The target was 3-hydroxyacyl-[acyl-carrier-protein] dehydratase from Actinomycetes.

Target sequence: MNDLSVRAVRAAVNVLVDTDPTAETPGSRTSLHITADEPCFEGHYPGFPILPGVCVIESVHRSALATHPERATVEHRLAAIETARFLQPVYPDDVITVDMSWQRRDGAWRCRAVVGNPRGESARVRLRYEPAESTP

Starting nanobody, numbered sequentially along the chain: QVQLVESGGGLVQAGGSLRLSCVVSGSVFDGYVMGWYRQAPGKQRELVAAIDSADITKYVDSVKGRFTISKDNAKKTVYLQMNSLKPEDTADYFCNLFYFDGSTRDVWGQGTQVTVSS

The predicted pose of the binder on its target:
Amino acid sequence: MNDLSVRAVRAAVNVLVDTDPTAETPGSRTSLHITADEPCFEGHYPGFPILPGVCVIESVHRSALATHPERATVEHRLAAIETARFLQPVYPDDVITVDMSWQRRDGAWRCRAVVGNPRGESARVRLRYEPAESTP
Amino acid sequence: QVQLVESGGGLVQAGGSLRLSCVVSGSVFDGYVMGWYRQAPGKQRELVAAIDSADITKYVDSVKGRFTISKDNAKKTVYLQMNSLKPEDTADYFCNLFYFDGSTRDVWGQGTQVTVSS
Repeated sequence: MNDLSVRAVRAAVNVLVDTDPTAETPGSRTSLHITADEPCFEGHYPGFPILPGVCVIESVHRSALATHPERATVEHRLAAIETARFLQPVYPDDVITVDMSWQRRDGAWRCRAVVGNPRGESARVRLRYEPAESTP
Repeated sequence: QVQLVESGGGLVQAGGSLRLSCVVSGSVFDGYVMGWYRQAPGKQRELVAAIDSADITKYVDSVKGRFTISKDNAKKTVYLQMNSLKPEDTADYFCNLFYFDGSTRDVWGQGTQVTVSS
């Protein structure tokens, strides 16, 4: 882990609905206040600041780790970004929501996330998580 | 191979109107914004107006209330309606398309000159 200067998104993850580990189909929800001073806005884009899609993915990743169904018992790593669709820009001072549904499959956890803002759906992201130290 | 072709520039008297058009050709992926930028002699290029996929628009303060950006998806065309033109609006106007996925990919047209006489 590097120091804090290498983080792409600084906004705090506010857990609104944490994952219920006893649920048959686990879900979670977070929010992030994307302030205008986020480093991600530098160079993105001249005259028209927009949170770039890679930083939206980082926001989802941080939300997923914060609410991962097995976060208390096993460390997990992001093994893949399976899909990412960017539908609507996220602007400075937007509060975004990240709605996640979790599915365990083939020894991995998959997270389907819908990112929202007050104007609609910003992105859809699917991530795959695996135990950080898995045995072959 | 996305290309942008501007048209509609010209000479107009102060107080007049012009409508710029930007036709998009080629394949465009999702997650982009289109806009108009301008550059006057001796100045840096500046955003004039932009429009996203949900029709959310942005304008530089100096043109608010006078300029309107719009698009026609069927014609793959973005418009800039410029009303109440002032001599300080004189510039080369460029159409731009950029993706907001985090890449540095953007596309510029060749520009169209707008000259506003006093």

All structures and binding outcomes here were computed predictions, untested by experiment.

The first trial combined G to A at position 31, in CDR1, with F to Y at position 98, in CDR3. G31 had grazed target F86, while F98 had rested against target Y45, F48 and I50. Compared with the starting design, the variant was predicted to bind more weakly. A31 settled against F86, and Y98 traded F48 for a hydrogen bond to target H44. Despite other new contacts, CDR3 lost backbone hydrogen bonds to target Y45 and V54, which may have outweighed the gains. The starting sequence remained the working design.

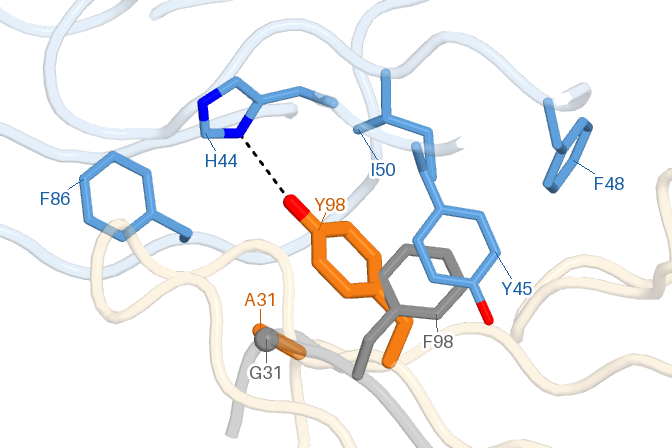
G to A at position 31 and F to Y at position 98, with old side chains gray, new ones orange, and target H44, Y45, F48, I50 and F86 blue. Each close-up shows one of several predicted models, with close polar atoms joined by dashes; the text counts only contacts that most of the models share.

The second trial paired D to S at position 30, in CDR1, with F to Y at position 98. D30 had formed a salt bridge with target R85, and F98 had touched target Y45, F48 and I50. All told, the variant was modelled as the weaker binder and was set aside. Neutral serine could not keep the salt bridge, Y98 lost F48, and the same two backbone hydrogen bonds disappeared. Either edit could have been responsible.

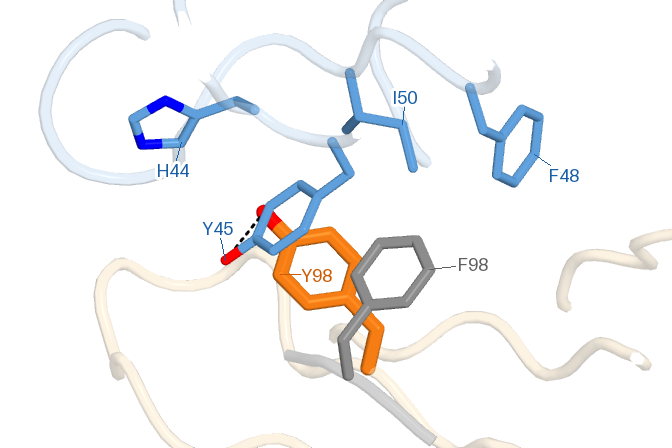
F to Y at position 98, with target H44, Y45, F48 and I50.

The third trial changed G to T at position 102, in CDR3, where glycine had only skimmed target H44, Y45, P52, G53 and V54. The variant was one to keep: it was predicted to bind better and became the working design. T102 nestled against target V54 and F86, and binder V33, F100 and T104 gained contacts, although F98 and D101 lost some. Threonine's branched side chain probably filled space that glycine had left empty, and may have steadied the loop.

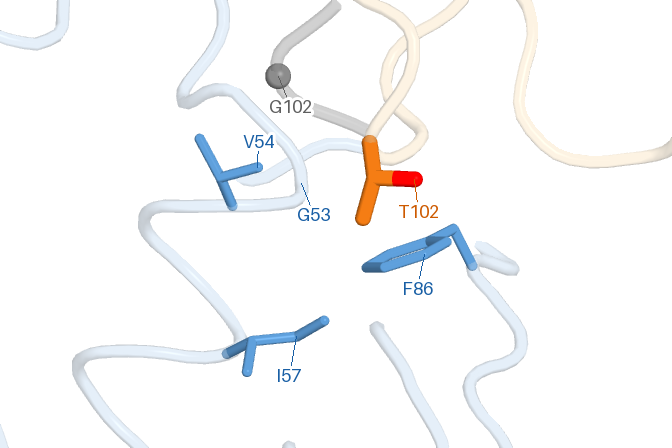
G to T at position 102, with the old binder laid onto the new pose beside target G53, V54, I57 and F86.

The fourth trial changed T to H at position 104, a CDR3 residue that had leaned on target H44. There was reason to expect much weaker binding, and threonine stayed. H104 found no stable contact, and hydrogen bonds to the backbone of target P46 and G53 were lost. The larger ring may not have fitted where threonine had sat.

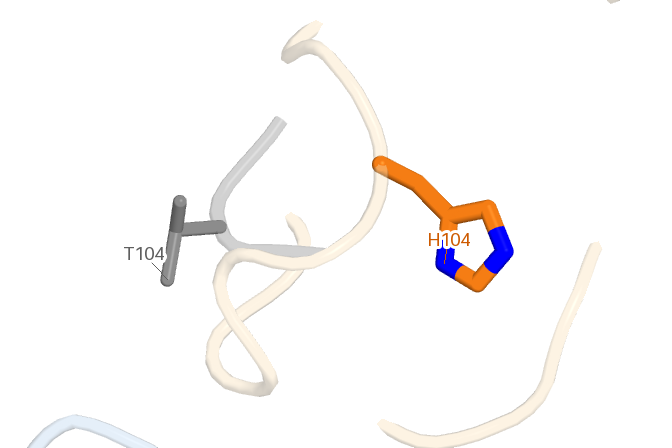
T to H at position 104, with the old binder laid onto the new pose and no target residue near enough to draw.

The fifth trial combined D to T at position 30 with G to E at position 31. D30 had paired with target R85, and G31 had brushed target F86. Together, the edits were predicted to be highly detrimental to binding and were discarded. The complex could not be modelled reliably, so no new contacts could be read. Losing the salt bridge or crowding the glycine site might each have contributed.

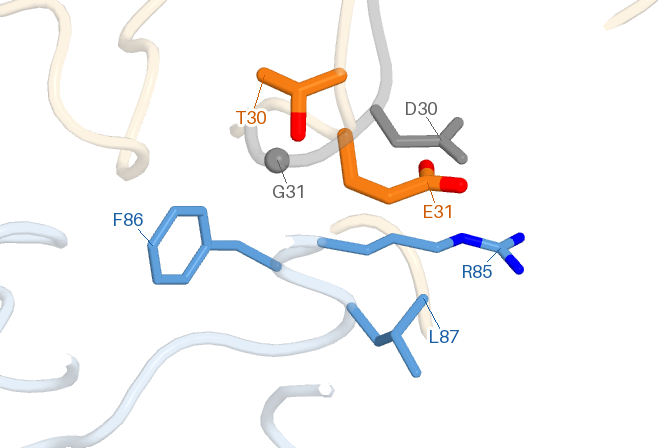
D to T at position 30 and G to E at position 31, with target R85, F86 and L87.

The sixth trial changed D to L at position 101, in CDR3. D101 had touched target F86 and shared a backbone hydrogen bond with target G53. In the prediction, the binder bearing leucine fell far short of the working design. Its position on the target was uncertain. Although the hydrogen bond used only backbone atoms, aspartate may have supported the loop shape that allowed it.

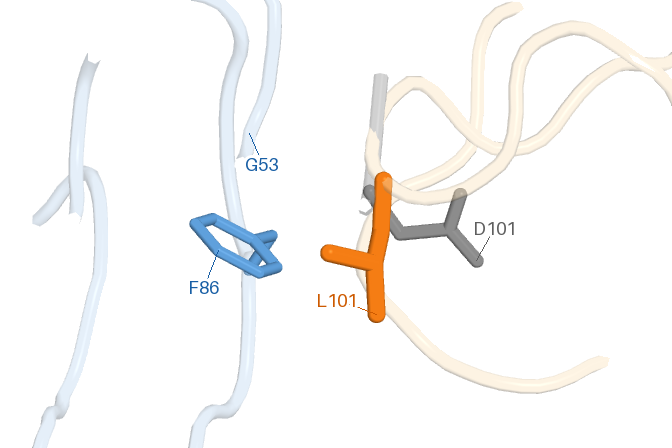
D to L at position 101, with target G53 and F86.

The seventh trial changed D to S at position 52, in CDR2. D52 had lain against target P89 and hydrogen-bonded to target Y91. Set against the working design, the variant was predicted to bind far more weakly. No dependable binding arrangement emerged. A carboxylate is a good acceptor for a tyrosine hydroxyl, and the shorter, neutral serine was plausibly a poor substitute.

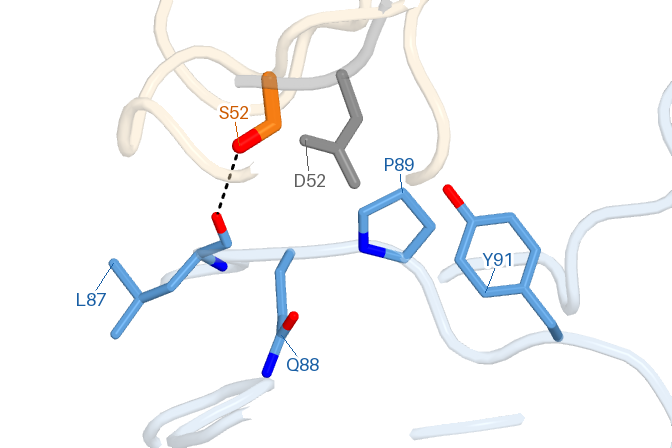
D to S at position 52, with target L87, Q88, P89 and Y91.

The eighth trial changed F to R at position 100, in CDR3. F100 had sat among target I50, F86, L87, Q88 and P89, its backbone hydrogen-bonded to target G53. Overall, the variant was expected to bind much more weakly and was rejected. It could not be placed with confidence. Putting a charge into this largely nonpolar site, in place of an aromatic ring, was probably costly.

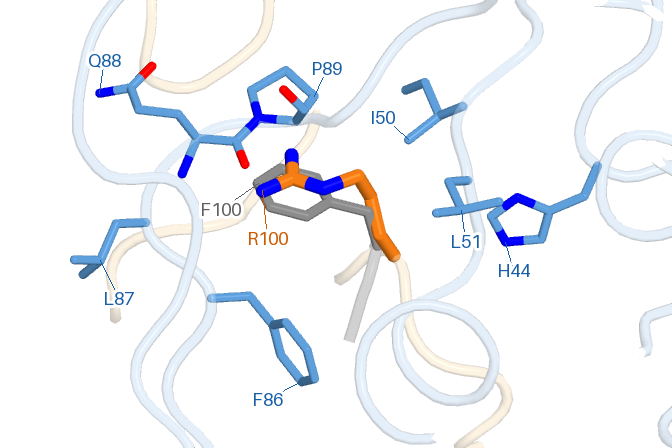
F to R at position 100, with target I50, F86, L87, Q88 and P89 among the residues drawn.

The ninth trial changed G to N at position 31, where glycine had lightly touched target F86. The variant was one to drop, with poorer predicted binding. N31 touched F86 just as lightly, so contacts did not explain the result. The loop may have needed glycine's small size or backbone freedom.

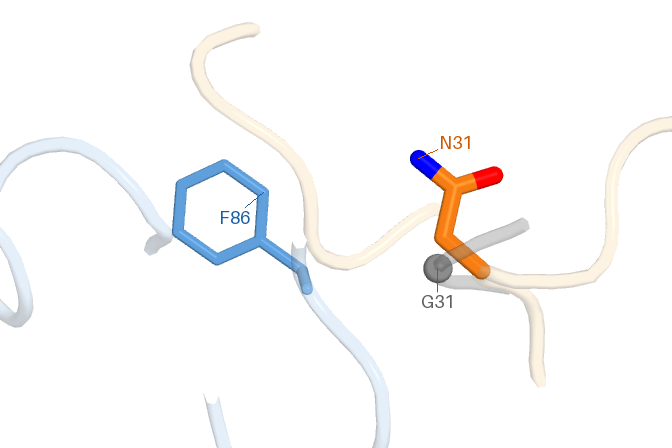
G to N at position 31, with target F86.

The tenth trial changed S to R at position 53, in CDR2, where serine had hydrogen-bonded to the backbone of target L87. The model gave reason to expect weaker binding, so serine stayed. R53 merely grazed L87, and a regained contact between binder F98 and target F48 did not compensate. Arginine was probably too long to reproduce the close hydrogen bond.

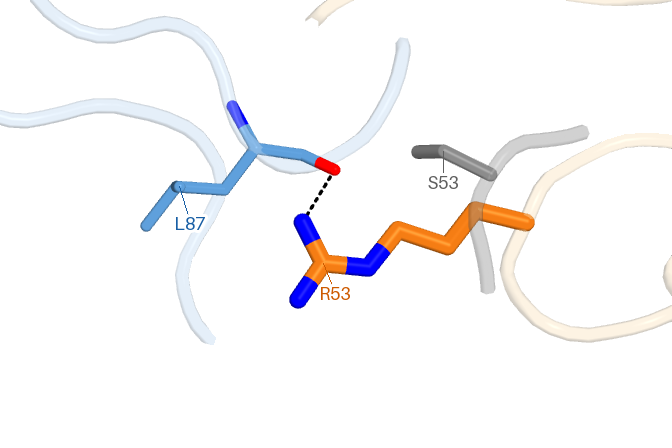
S to R at position 53, with target L87.

The eleventh trial changed D to M at position 106, a CDR3 residue in marginal contact with target Y45. Applied to this binder, the edit was predicted to be about neutral, and it was not carried forward. M106 lay against Y45, and binder F98 reached target F48. Methionine suits an aromatic neighbour, but the added contacts brought no clear advantage.

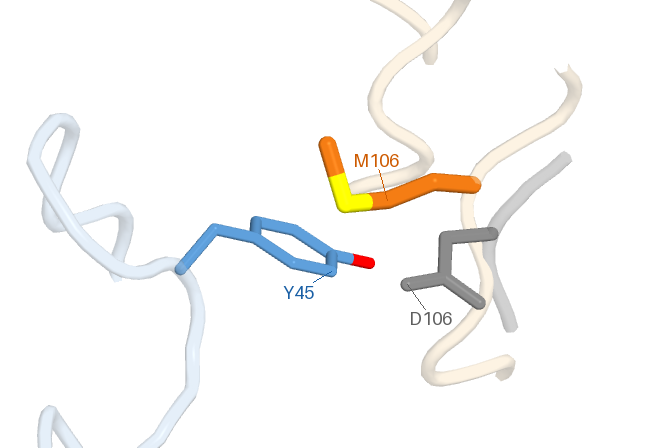
D to M at position 106, with target Y45.

The twelfth trial combined G to K at position 31 with D to E at position 106. The old residues had brushed target F86 and Y45, respectively. The binder bearing both edits greatly underperformed the working design in predicted binding. E106 rested on Y45, but K31 had no lasting contact, and the salt bridge to target R85 and hydrogen bond to target L87 vanished. A positive charge near R85 may have disturbed this edge, although the edits were not separated.

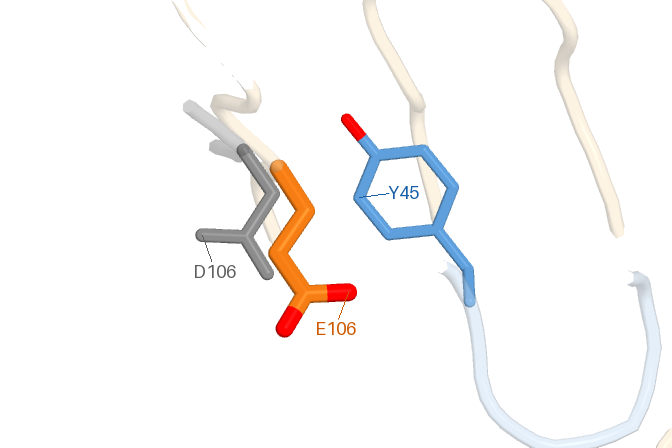
D to E at position 106, with target Y45.

The thirteenth trial combined F to L at position 98 with T to G at position 102. F98 had touched target Y45, and T102 had touched target V54 and F86. Relative to the working design, the variant was predicted to bind less tightly. L98 reached target Y45 and F48, but G102 made no persistent contact, and hydrogen bonds to target P46 and G53 were lost. Undoing the earlier threonine edit was a likely cause, though leucine may have contributed.

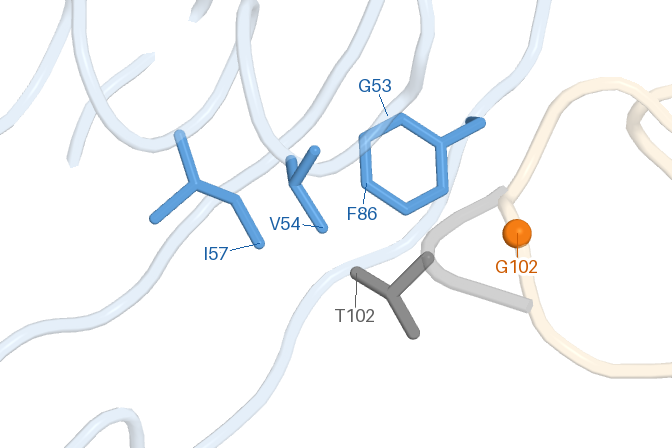
T to G at position 102, with target G53, V54, I57 and F86.

The fourteenth trial combined I to H at position 56, in CDR2, with F to Y at position 98. I56 had contacted target R119, and F98 target Y45. All told, the variant was predicted to bind more strongly, and it became the working design. H56 lay against target Y91, while Y98 kept Y45, added target I50 and hydrogen-bonded to target H44. Binder K58 and N96 gained hydrogen bonds to target G47 and Y45, respectively, as two from the CDR3 backbone to Y45 were lost. Ring packing and the new polar contacts may have helped. Neither edit could be credited alone, especially as Y98 had also appeared in two unsuccessful pairs.

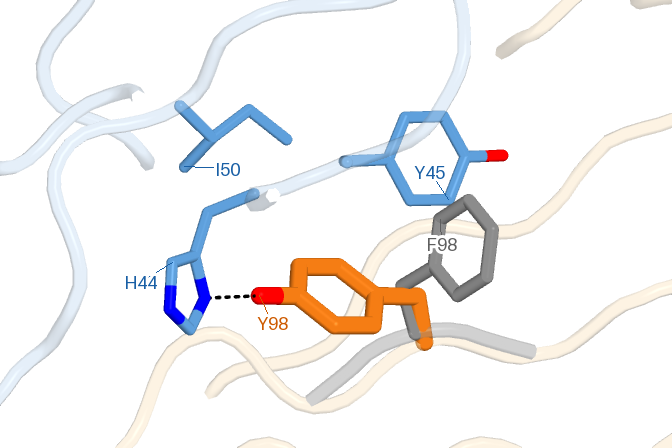
F to Y at position 98, with target H44, Y45 and I50.

The fifteenth trial combined G to P at position 35, in CDR1, with S to T at position 53. G35 had no regular target contact, while S53 had hydrogen-bonded to the backbone of target L87. The variant was dropped, as its computed binding was worse. T53 kept that bond and P35 remained out of contact. Binder A54 lost target Q88, and contacts with target Y45 shifted from binder Y37 and N96 toward the CDR3 backbone. Proline may have strained the binder, but an effect of threonine could not be excluded.

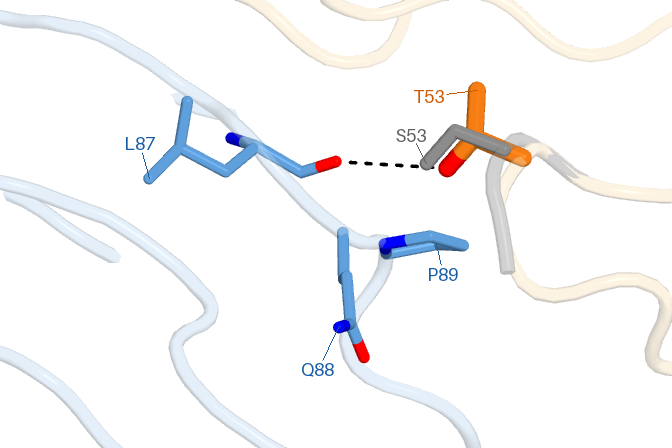
S to T at position 53, with target L87, Q88 and P89.

The sixteenth trial changed S to H at position 103, a CDR3 residue without a stable partner on the target. There were grounds to expect weaker binding, and serine was retained. H103 also lacked a partner. Binder V33 gained target P89, but contacts with target P46, G47 and L87 were lost, suggesting an indirect effect through loop shape.

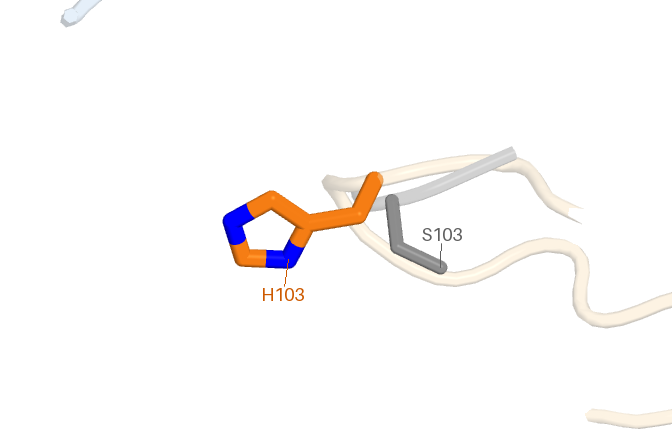
S to H at position 103, with no target residue near enough to draw.

The seventeenth trial changed A to L at position 54, in CDR2, where alanine had rested against target Q88. The edit was predicted to be detrimental to binding and was not kept. L54 still touched Q88, but binder H56 lost target Y91. The extra bulk may have nudged CDR2 out of position.

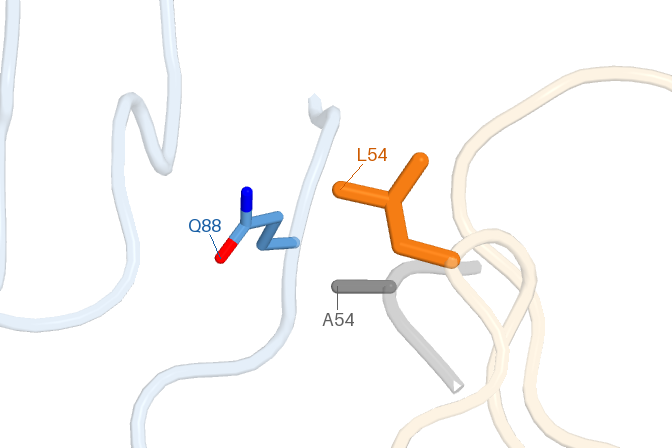
A to L at position 54, with target Q88.

The eighteenth trial combined S to Y at position 103 with T to K at position 104. S103 had made no consistent contact, and T104 had leaned on target H44. The binder bearing these edits was predicted to perform far below the working design. Y103 found no partner, K104 only skimmed H44, and binder L47 and F100 lost target G47 and L87, respectively. As in the single edits at these positions, larger side chains seemed to fit poorly.

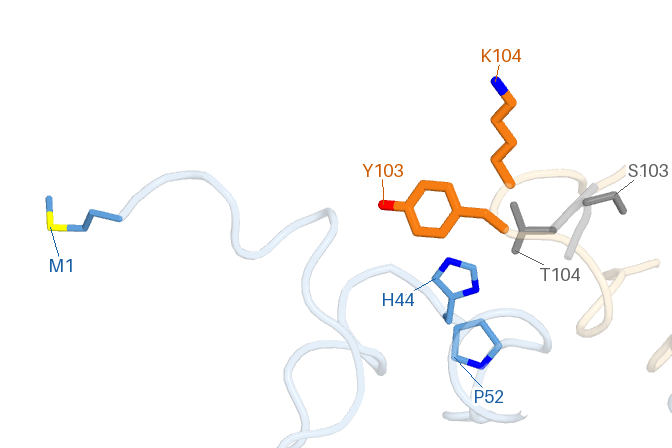
S to Y at position 103 and T to K at position 104, with target M1, H44 and P52.

The best design overall came from the fourteenth trial and carried I to H at position 56, F to Y at position 98 and G to T at position 102. It was predicted to bind better than the start, with moderate confidence in its modelled interface.

Final sequence: QVQLVESGGGLVQAGGSLRLSCVVSGSVFDGYVMGWYRQAPGKQRELVAAIDSADHTKYVDSVKGRFTISKDNAKKTVYLQMNSLKPEDTADYFCNLYYFDTSTRDVWGQGTQVTVSS

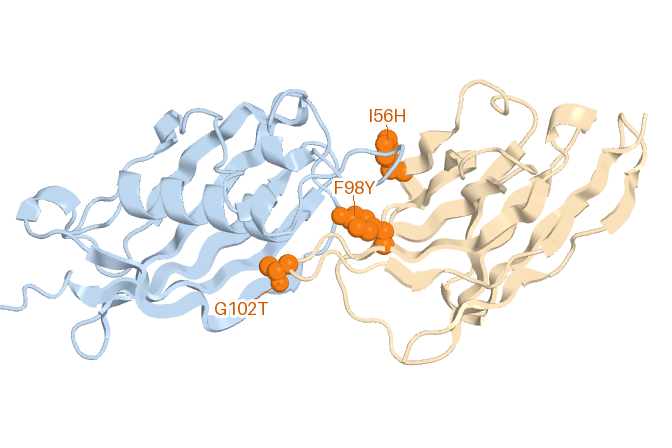
The whole final complex, with the target pale blue, the binder pale orange and side chains that differ from the start as orange spheres.

For this target, the predictions favored an interface centred on CDR3. Aromatic F100 sat among target I50 and F86 through P89, and both it and binder D101 hydrogen-bonded to the backbone of target G53. Compact threonines suited position 102, against target V54 and F86, and position 104, against target H44. Binder Y98, spanning target H44, Y45 and I50, was favored when accompanied by H56 and T102.

Around this centre, the predictions favored short polar side chains with specific partners: binder D30 for target R85, binder D52 for target Y91, and a small hydroxyl at binder position 53 for the backbone of target L87. They disfavored replacing binder G31 or D101, putting a positive charge at position 100, and adding bulk at positions 53, 54, 103 or 104. Extra contact alone, as at position 106, was not enough to improve predicted binding.